# Design review: a minibinder for a KaiC-like domain-containing protein

Target, a KaiC-like domain-containing protein from a Desulfurococcaceae archaeon: MRVISDLRELMEVVYGRDVVLVVISRTGVPEARVLQKTLRRIEEKSRGLVTTVMFLSEELKNDTVTISLFFKGVEVVRQDGIFGNEKKDYEALKWTISSVLNSRGVETPF

Starting binder, 85 residues: MSESEEERYEKIIEKAKEFLRKKGYENVEIFDFIPVDLEDDDFILPVYDHAKGDYIFLFYDSDSDKIVLLRTASLEEMEKLLEEQ

Structure prediction before any mutation:
């Protein structure tokens, strides 16, 4: 898992890897901190297929946590909000990632 | 299935419709309840959006009684998903 606050650095990761999961949040939002464990678990369980990023931006106007999935540099999923529960957030993301990748012919190790 | 289960499913459907209405989806049909874990009452709710002809997938969390929109899928994407079974 990477923590990034510079948009140029984020785009380098997104274009440099096939599958990138990005959590977008303001700095200091408690729900985003809960997701750090979830992101590490996803990266581990996917055996490195999914690169995870925590993107922290001071320019956001509210505390809504957004999750974006990028496939080969293209945002293919955007989820607004989370459950704030490690198990539920993991299961939801696992389903979403698997659904997207399977529809594109990519087998996931989940 | 008991009548309390049917009442529960109907309540979840109404909650999902209200959630989607607030996001601007007013002509939708929830057409299944896909269990997430056999030990939990959580569901993936596939939804058809009659206005766009697209599909929407929601996650229902029984503990918090909360819904999150997970993704959308075009008809083409949905057909590809069904082909890979």
């Amino acid at each position: 898992m990477r923590v990034i606050s510079d948009l140029r650095e984020l785009m380098e990761v997104v274009y440099g890897r096939d599958v990138v999961l990005v959590v977008i949040s303001r700095t200091g939002v408690p729900e985003a901190r809960v997701l750090q464990k979830t992101l590490r678990r996803i990266e581990e369980k996917s055996r490195g297929l999914v690169t995870t990023v925590m993107f922290l931006s001071e320019e956001l106007k509210n505390d809504t946590v957004t999750i974006s999935l990028f496939f080969k540099g293209v945002e293919v999923v955007r989820q607004d909000g989370i459950f704030g529960n490690e198990k539920k957030d993991y299961e939801a993301l696992k389903w979403t990632i698997s659904s997207v990748l399977n529809s594109r012919g990519v087998e996931t190790p989940f | 299935m008991s009548e309390s289960e049917e009442e529960r499913y109907e309540k979840i459907i109404e909650k999902a419709k209200e959630f989607l209405r607030k996001k601007g989806y007013e002509n939708v049909e929830i057409f299944d309840f896909i269990p997430v874990d056999l030990e939990d009452d959580d569901f993936i709710l596939p939804v058809y959006d009659h206005a766009k002809g697209d599909y929407i997938f929601l996650f229902y969390d029984s503990d918090s009684d909360k819904i999150v929109l997970l993704r959308t899928a075009s008809l083409e994407e949905m057909e590809k998903l069904l082909e890979e079974q």

The site combines a target strand, Val77 to Asp80, the following loop with Phe83, and a helical surface running from Lys87 to Arg104. In the starting design, the binder's sheet lays Phe59 against target Phe83 and Ala92, and gathers Ile44, Phe57 and Leu70 around target Trp95. Binder aspartates meet target Lys87 and Lys88 at one end of the site, while binder Glu77 pairs with target Arg104 at the other.

All structures and changes in binding described here are computed, not measured. Each candidate is built on the current lead and compared with it.

## I12V

Following I12V, predicted binding is enhanced, and this candidate becomes the current lead. Position 12 lies in the binder's first helix, where neither isoleucine nor the smaller valine keeps contact with the target. Binder Val36 and Phe59 now rest against target Glu91, so the benefit may be indirect, though the contacts do not show how it arises.

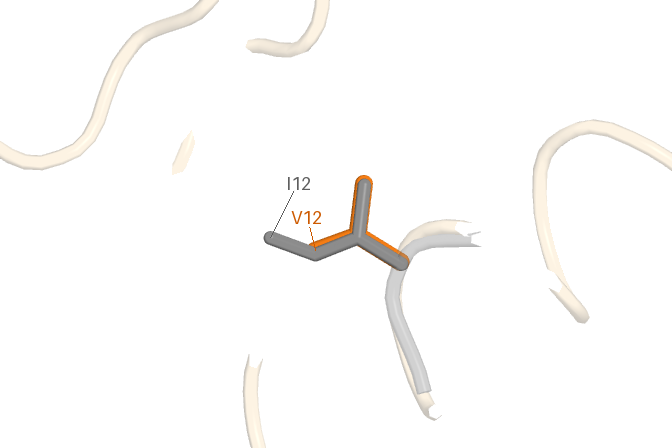
I12V, with the old side chain gray and the new one orange; target residues, blue in other close-ups, are too distant to be drawn. The close-ups each come from a single predicted structure, whose polar contacts are dashed; a bond that most other predictions lack is treated as absent in the text.

## F59L + K80E + L81S + E84K

The F59L + K80E + L81S + E84K variant is one to drop: it is predicted to bind far worse. In the lead, Phe59 on binder strand 4 touches target Phe83, Glu91 and Ala92. From the binder's second helix, Lys80 meets target Ser103, Leu81 meets target Ser99 and Ser103, and Glu84 grazes target Asn102. The candidate has no reliable placement on the target. It shrinks two hydrophobic side chains and reverses two charges at once, so this result alone cannot apportion the loss.

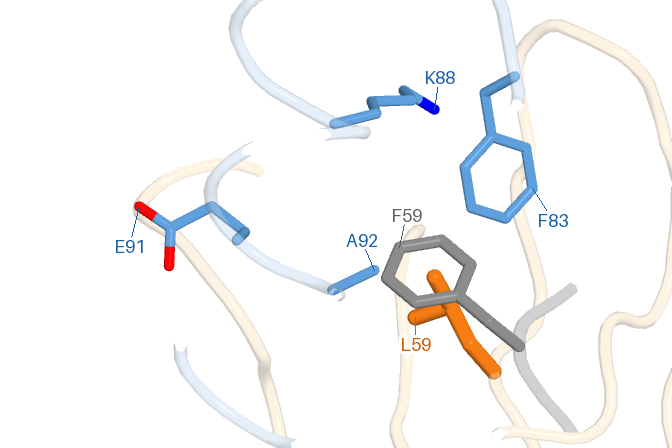
F59L, shown with target Phe83, Lys88, Glu91 and Ala92.

## L70I

Swapped into the current lead, L70I severely impairs predicted binding and is set aside. Leu70, on binder strand 5, lies against target Trp95, whereas the isoleucine version yields no trustworthy complex. The two side chains are equal in size, but isoleucine branches closer to the backbone, which suggests that shape matters here as well as hydrophobicity.

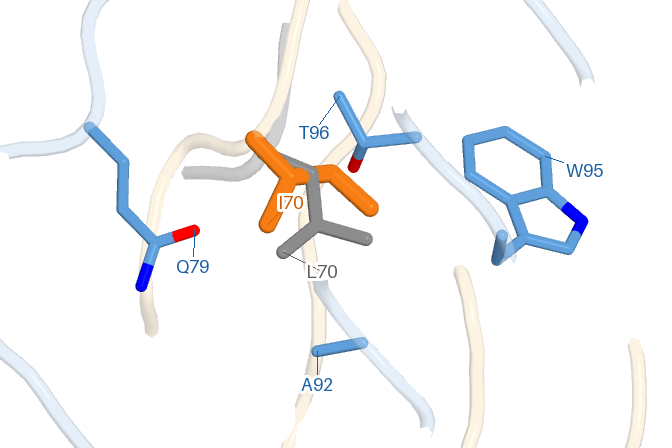
L70I, shown with target Gln79, Ala92, Trp95 and Thr96.

## E77Y

In our calculations, E77Y is predicted to weaken binding greatly, so the lead stands. Glu77, in the binder's second helix, forms a salt bridge with target Arg104. With tyrosine, the bound arrangement is uncertain. Either the missing charge or the bulky ring could be responsible, and the result does not establish that the salt bridge is essential.

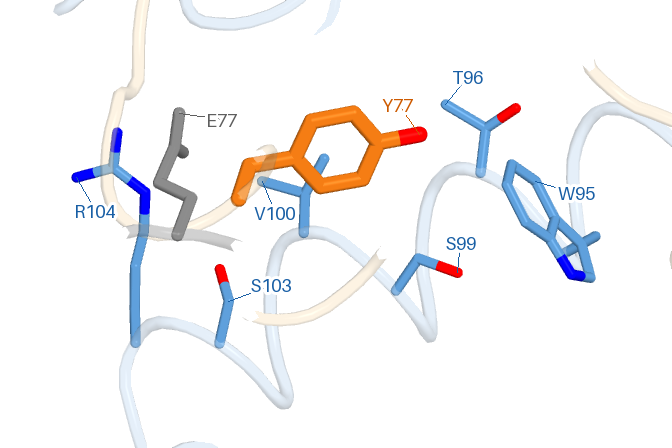
E77Y, shown with target Trp95, Thr96, Ser99, Val100, Ser103 and Arg104.

## L81I

Following L81I, modelled binding is greatly enhanced, and the replacement joins I12V in the current lead. Leu81, in the binder's second helix, touches target Ser99 and Ser103. Isoleucine keeps the first of these and trades the second for target Trp95, whose broad indole ring is plausibly a better partner for a hydrocarbon side chain. Binder Asp63 also settles against target Lys88. The gain comes even though binder Glu77 loses its salt bridge to target Arg104.

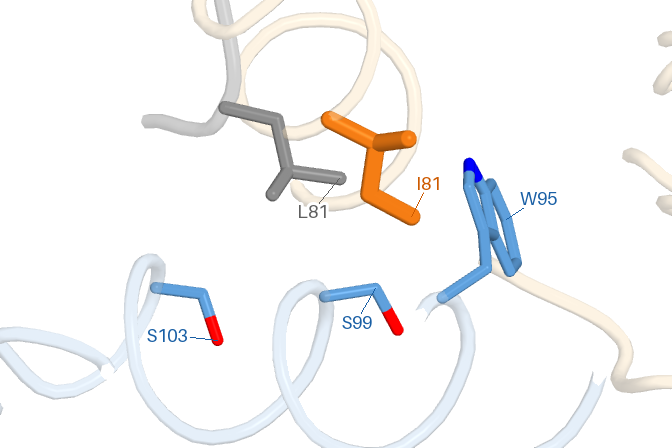
L81I, shown with target Trp95, Ser99 and Ser103.

## A73F

The A73F variant is discarded, with far worse predicted binding. Ala73, on binder strand 5, has no persistent target contact, and the phenylalanine version cannot be placed with confidence. A large ring may crowd the nearby target strand or disturb the binder's own packing, but the contacts leave the cause open.

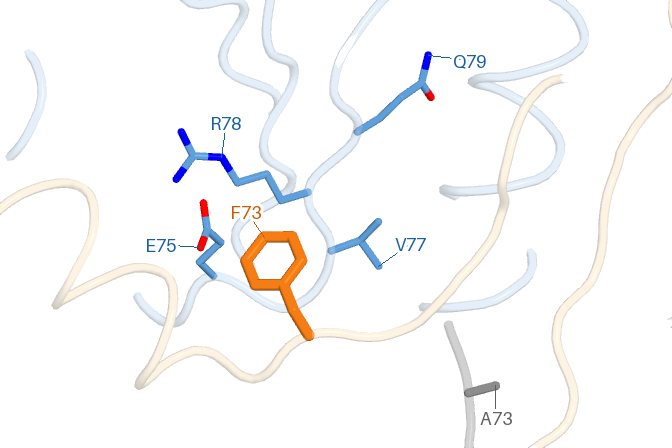
A73F, laid onto the earlier design's pose, with target Glu75, Val77, Arg78 and Gln79.

## I44V

Introduced into the current lead, I44V impairs predicted binding, and the candidate is not kept. Both side chains reach target Trp95 from binder strand 3, so the contacts do not explain the difference. Valine is one carbon smaller and may cover the ring less fully in this setting.

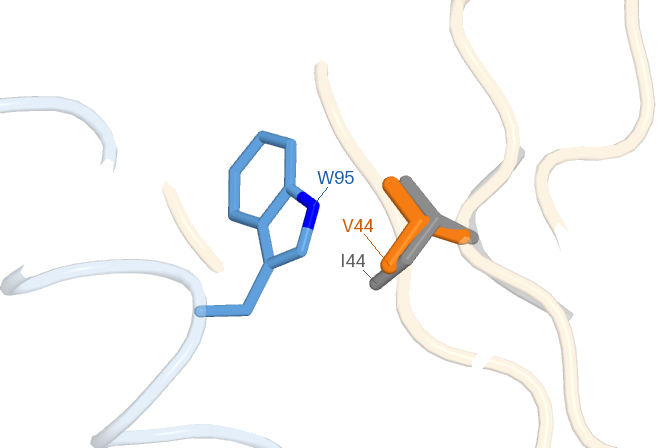
I44V, shown with target Trp95.

## F59L

In our calculations, F59L alone is predicted to weaken binding sharply, leaving the lead unchanged. Binder Phe59 spans target Phe83, Glu91 and Ala92, while leucine gives no dependable binding geometry. Leucine is still hydrophobic, but probably cannot fill the space as a flat aromatic ring does. This replacement may therefore have contributed to the loss in the earlier combination that contained it.

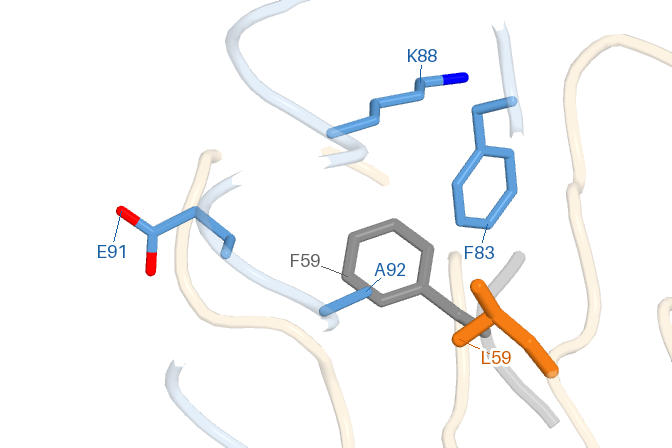
F59L, shown with target Phe83, Lys88, Glu91 and Ala92.

## L70I on the Ile81 lead

Following L70I, now in a binder carrying Ile81, predicted binding is again greatly reduced, and Leu70 stays. The lead holds this leucine against target Trp95, and the candidate once more lacks a credible bound structure. The same result in two backgrounds strengthens the inference that leucine's shape suits this position.

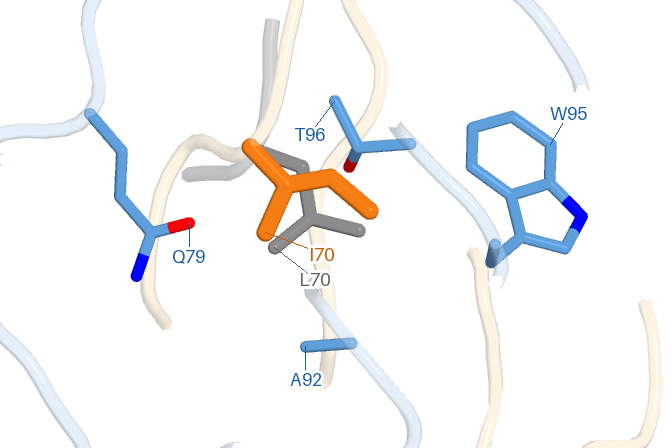
L70I, shown with target Gln79, Ala92, Trp95 and Thr96.

## I44H + D61T + I67Q + E84D

The I44H + D61T + I67Q + E84D variant is dropped, as it is expected to bind far worse. Binder His44 still meets target Trp95, though with a more polar side chain. On binder strand 4, Thr61 keeps target Phe83 but gives up the aspartate's packing and salt bridge with target Lys88. Binder Gln67, on strand 5, loses a faint contact with target Phe83, and binder Asp84 no longer reaches target Asn102.

The binder also shifts: its Phe59 gains target Trp95 as its Leu70 loses it, and its Val36 and Phe59 leave target Glu91. Disrupted central packing is a plausible cause, but no single replacement can be blamed.

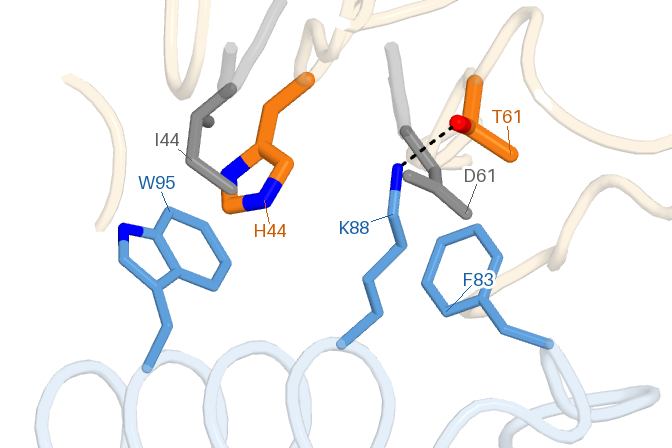
D61T and I44H, shown with target Phe83, Lys88 and Trp95.

## F57R

Swapped into the current lead, F57R badly impairs computed binding and is rejected. Phe57, on binder strand 4, rests against target Trp95, and with arginine no convincing complex emerges. The likely problem is that a charged group needing water or polar partners replaces a ring in a largely hydrophobic patch.

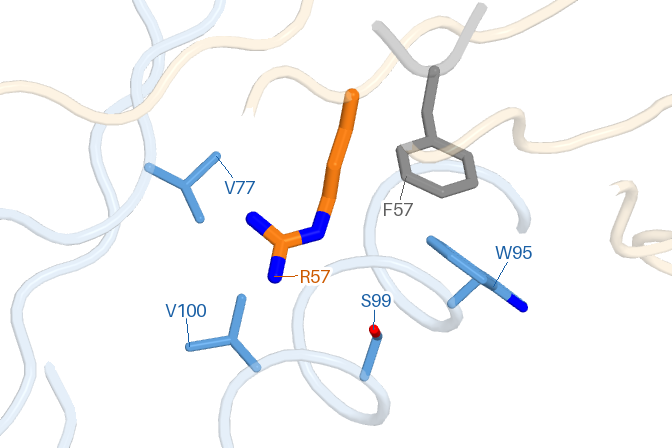
F57R, shown with target Val77, Trp95, Ser99 and Val100.

## D42Q + I67R + L70V + E84S

In our calculations, D42Q + I67R + L70V + E84S is predicted to weaken binding, and the lead is retained. On binder strand 3, Gln42 stays against target Lys88 but exchanges the salt bridge for a hydrogen bond to that residue's backbone. Binder Arg67 only brushes target Phe83, as isoleucine does. Binder Val70 meets target Gln79 instead of Trp95, and binder Ser84 loses target Asn102.

The binder moves, bringing its Val36 and Phe59 onto target Trp95 and letting its Lys66 hydrogen-bond to the backbone of target Phe83. Binder Phe59, Asp63 and Arg71 lose their packing against target Glu91, Lys88 and Val77, respectively. The new contacts apparently fall short of compensating, although the individual effects cannot be separated.

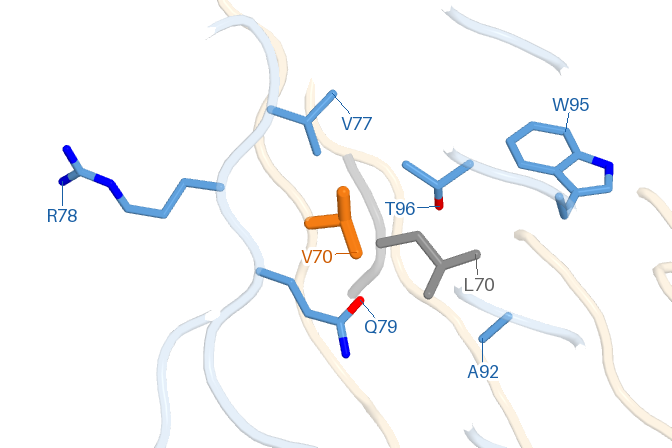
L70V, shown with target Val77, Arg78, Gln79, Ala92, Trp95 and Thr96.

## D37N + F59Y + D61S + R71E

Following D37N + F59Y + D61S + R71E, predicted binding is greatly reduced, and none of these replacements is kept. On binder strand 2, Asn37 removes a negative charge close to target Glu91. Binder Tyr59 keeps target Phe83 and Ala92 but trades Glu91 for Trp95, while binder Ser61 retains its packing without the salt bridge to target Lys88. On binder strand 5, Arg71 touches target Val77 and Trp95 and hydrogen-bonds to target Ser99; Glu71 instead pairs backbone to backbone with target Arg78.

Elsewhere, binder Lys23 gains a salt bridge to target Asp80, and binder Val36 moves from target Glu91 to Trp95. Added polar contacts evidently do not guarantee a better prediction, and the source of the loss is unresolved.

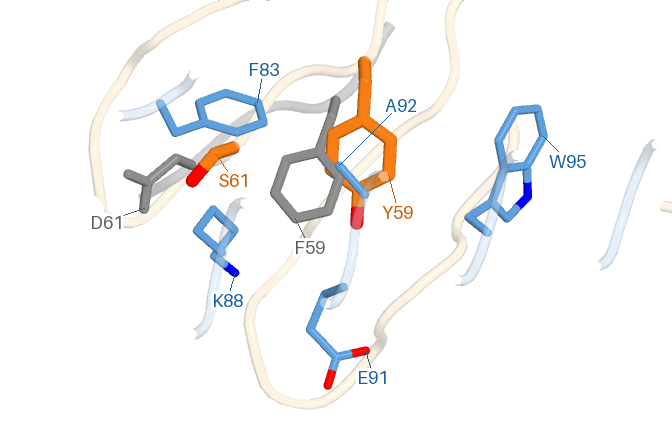
F59Y and D61S, shown with target Phe83, Lys88, Glu91, Ala92 and Trp95.

## K66I

The K66I variant is not a keeper: it is modelled to bind worse. Lysine and isoleucine both lean on target Phe83 from binder strand 5, so the contacts offer no explanation. Lysine's flexible chain may simply suit this spot better, providing nonpolar contact while its charged tip stays in water.

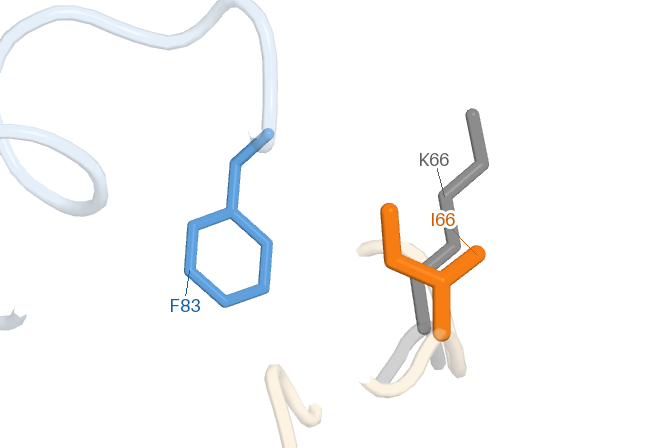
K66I, shown with target Phe83.

## V36P + F59Y + D61S + L70I

Placed in the current lead, V36P + F59Y + D61S + L70I strongly impairs predicted binding and is not carried forward. Pro36, on binder strand 2, loses valine's contact with target Glu91 and removes a backbone hydrogen-bond donor. Binder Tyr59 also loses target Glu91, binder Ser61 lacks the salt bridge to target Lys88, and binder Ile70 still touches target Trp95.

Farther away, binder Ile81 leaves target Trp95 and Ser99, and binder Asp40 parts from target Lys87. These losses seem to outweigh a hydrogen bond from binder Lys66 to the backbone of target Ile82 and the restored pairing of binder Glu77 with target Arg104.

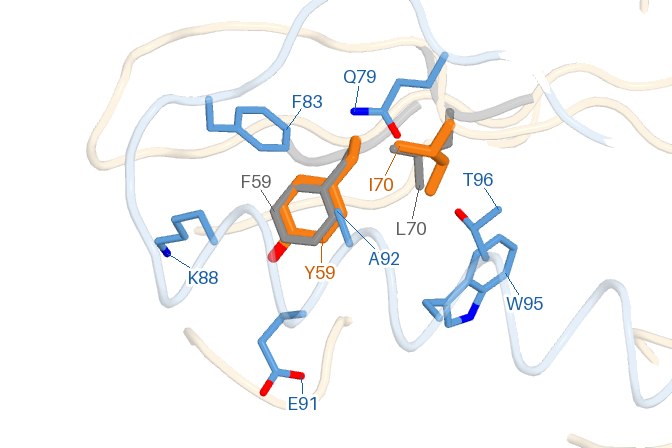
L70I and F59Y, shown with target Gln79, Phe83, Lys88, Glu91, Ala92, Trp95 and Thr96.

## F59Y

In our calculations, F59Y by itself is predicted to weaken binding greatly, so phenylalanine remains. Binder Phe59 nestles among target Phe83, Glu91 and Ala92, but the tyrosine candidate has no well-defined placement. Its added hydroxyl may lack room or a hydrogen-bonding partner. Together with F59L, this points to a preference for an unsubstituted aromatic ring.

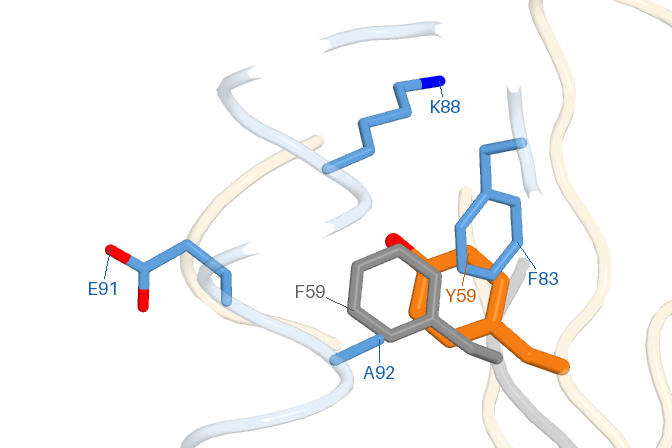
F59Y, shown with target Phe83, Lys88, Glu91 and Ala92.

## I44V + D61A + I67L + R71L

Following I44V + D61A + I67L + R71L, predicted binding is enhanced, and the candidate becomes the current lead. Binder Val44 keeps target Trp95, Ala61 stays against target Phe83 and Lys88 without a salt bridge, and binder Leu67 skims target Phe83 as isoleucine does. Binder Leu71 gives up arginine's packing and its hydrogen bond to target Ser99, making only light contact with target Val77, Arg78, Trp95 and Val100.

Target Asp80 gains a backbone-to-backbone hydrogen bond with binder Leu69 and a salt bridge with binder Lys23. Binder Glu77 rejoins target Arg104, while binder Val36 and Asp63 lose packing against target Glu91 and Lys88, respectively. Better pairing along the target strand may explain the gain, but credit belongs to the set, especially since I44V alone is unfavorable.

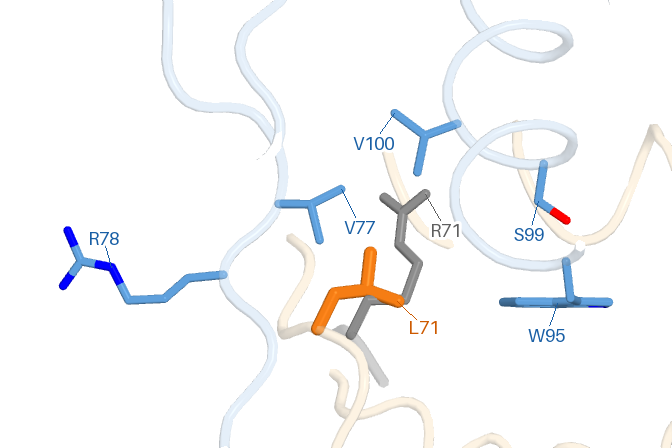
R71L, shown with target Val77, Arg78, Trp95, Ser99 and Val100.

## I12V + I44V + D61A + I67L + R71L + L81I

The best design overall carries these six replacements. It has a confidently modelled interface and is predicted to bind far better than the starting binder.

Final sequence: MSESEEERYEKVIEKAKEFLRKKGYENVEIFDFIPVDLEDDDFVLPVYDHAKGDYIFLFYASDSDKLVLLLTASLEEMEKILEEQ

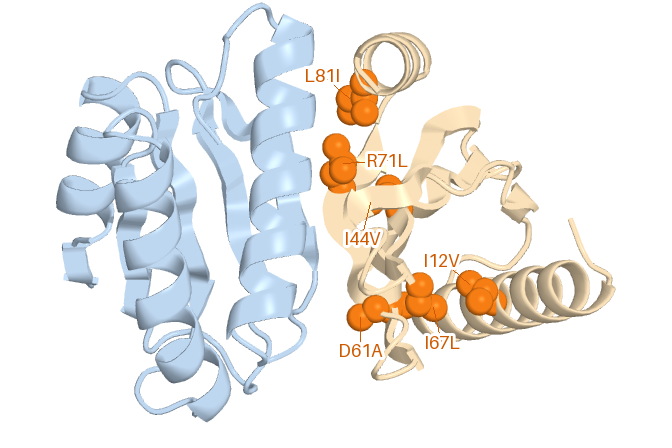
The whole final complex, with the target pale blue, the binder pale orange and the side chains that differ from the start as orange spheres.

## What this target wants from a binder

The predictions favor closely fitted hydrophobic side chains around target Trp95 and Phe83. On the binder, that means Phe57, Leu70 and Ile81 against the tryptophan, supported by aliphatic residues at 36 and 44. Binder Phe59 covers target Phe83 and Ala92, with binder Lys66 and Val68 also meeting that ring.

Around this core, the favored design sets binder Asp40, Asp42 and Asp63 against the target's Lys87 and Lys88 patch, and binder Glu77 against target Arg104. It engages target Asp80 through binder Lys23 and the Leu69 backbone. Individual salt bridges appear negotiable, since improved candidates sometimes lose one. Alanine at binder position 61 and leucine at 71 are supported only in combination with Val44 and Leu67.

The predictions argue against leucine or tyrosine at binder position 59, isoleucine at 66 or 70, arginine at 57, phenylalanine at 73 and tyrosine at 77. Near the target's two aromatic rings, even a conservative replacement can change predicted binding greatly in either direction.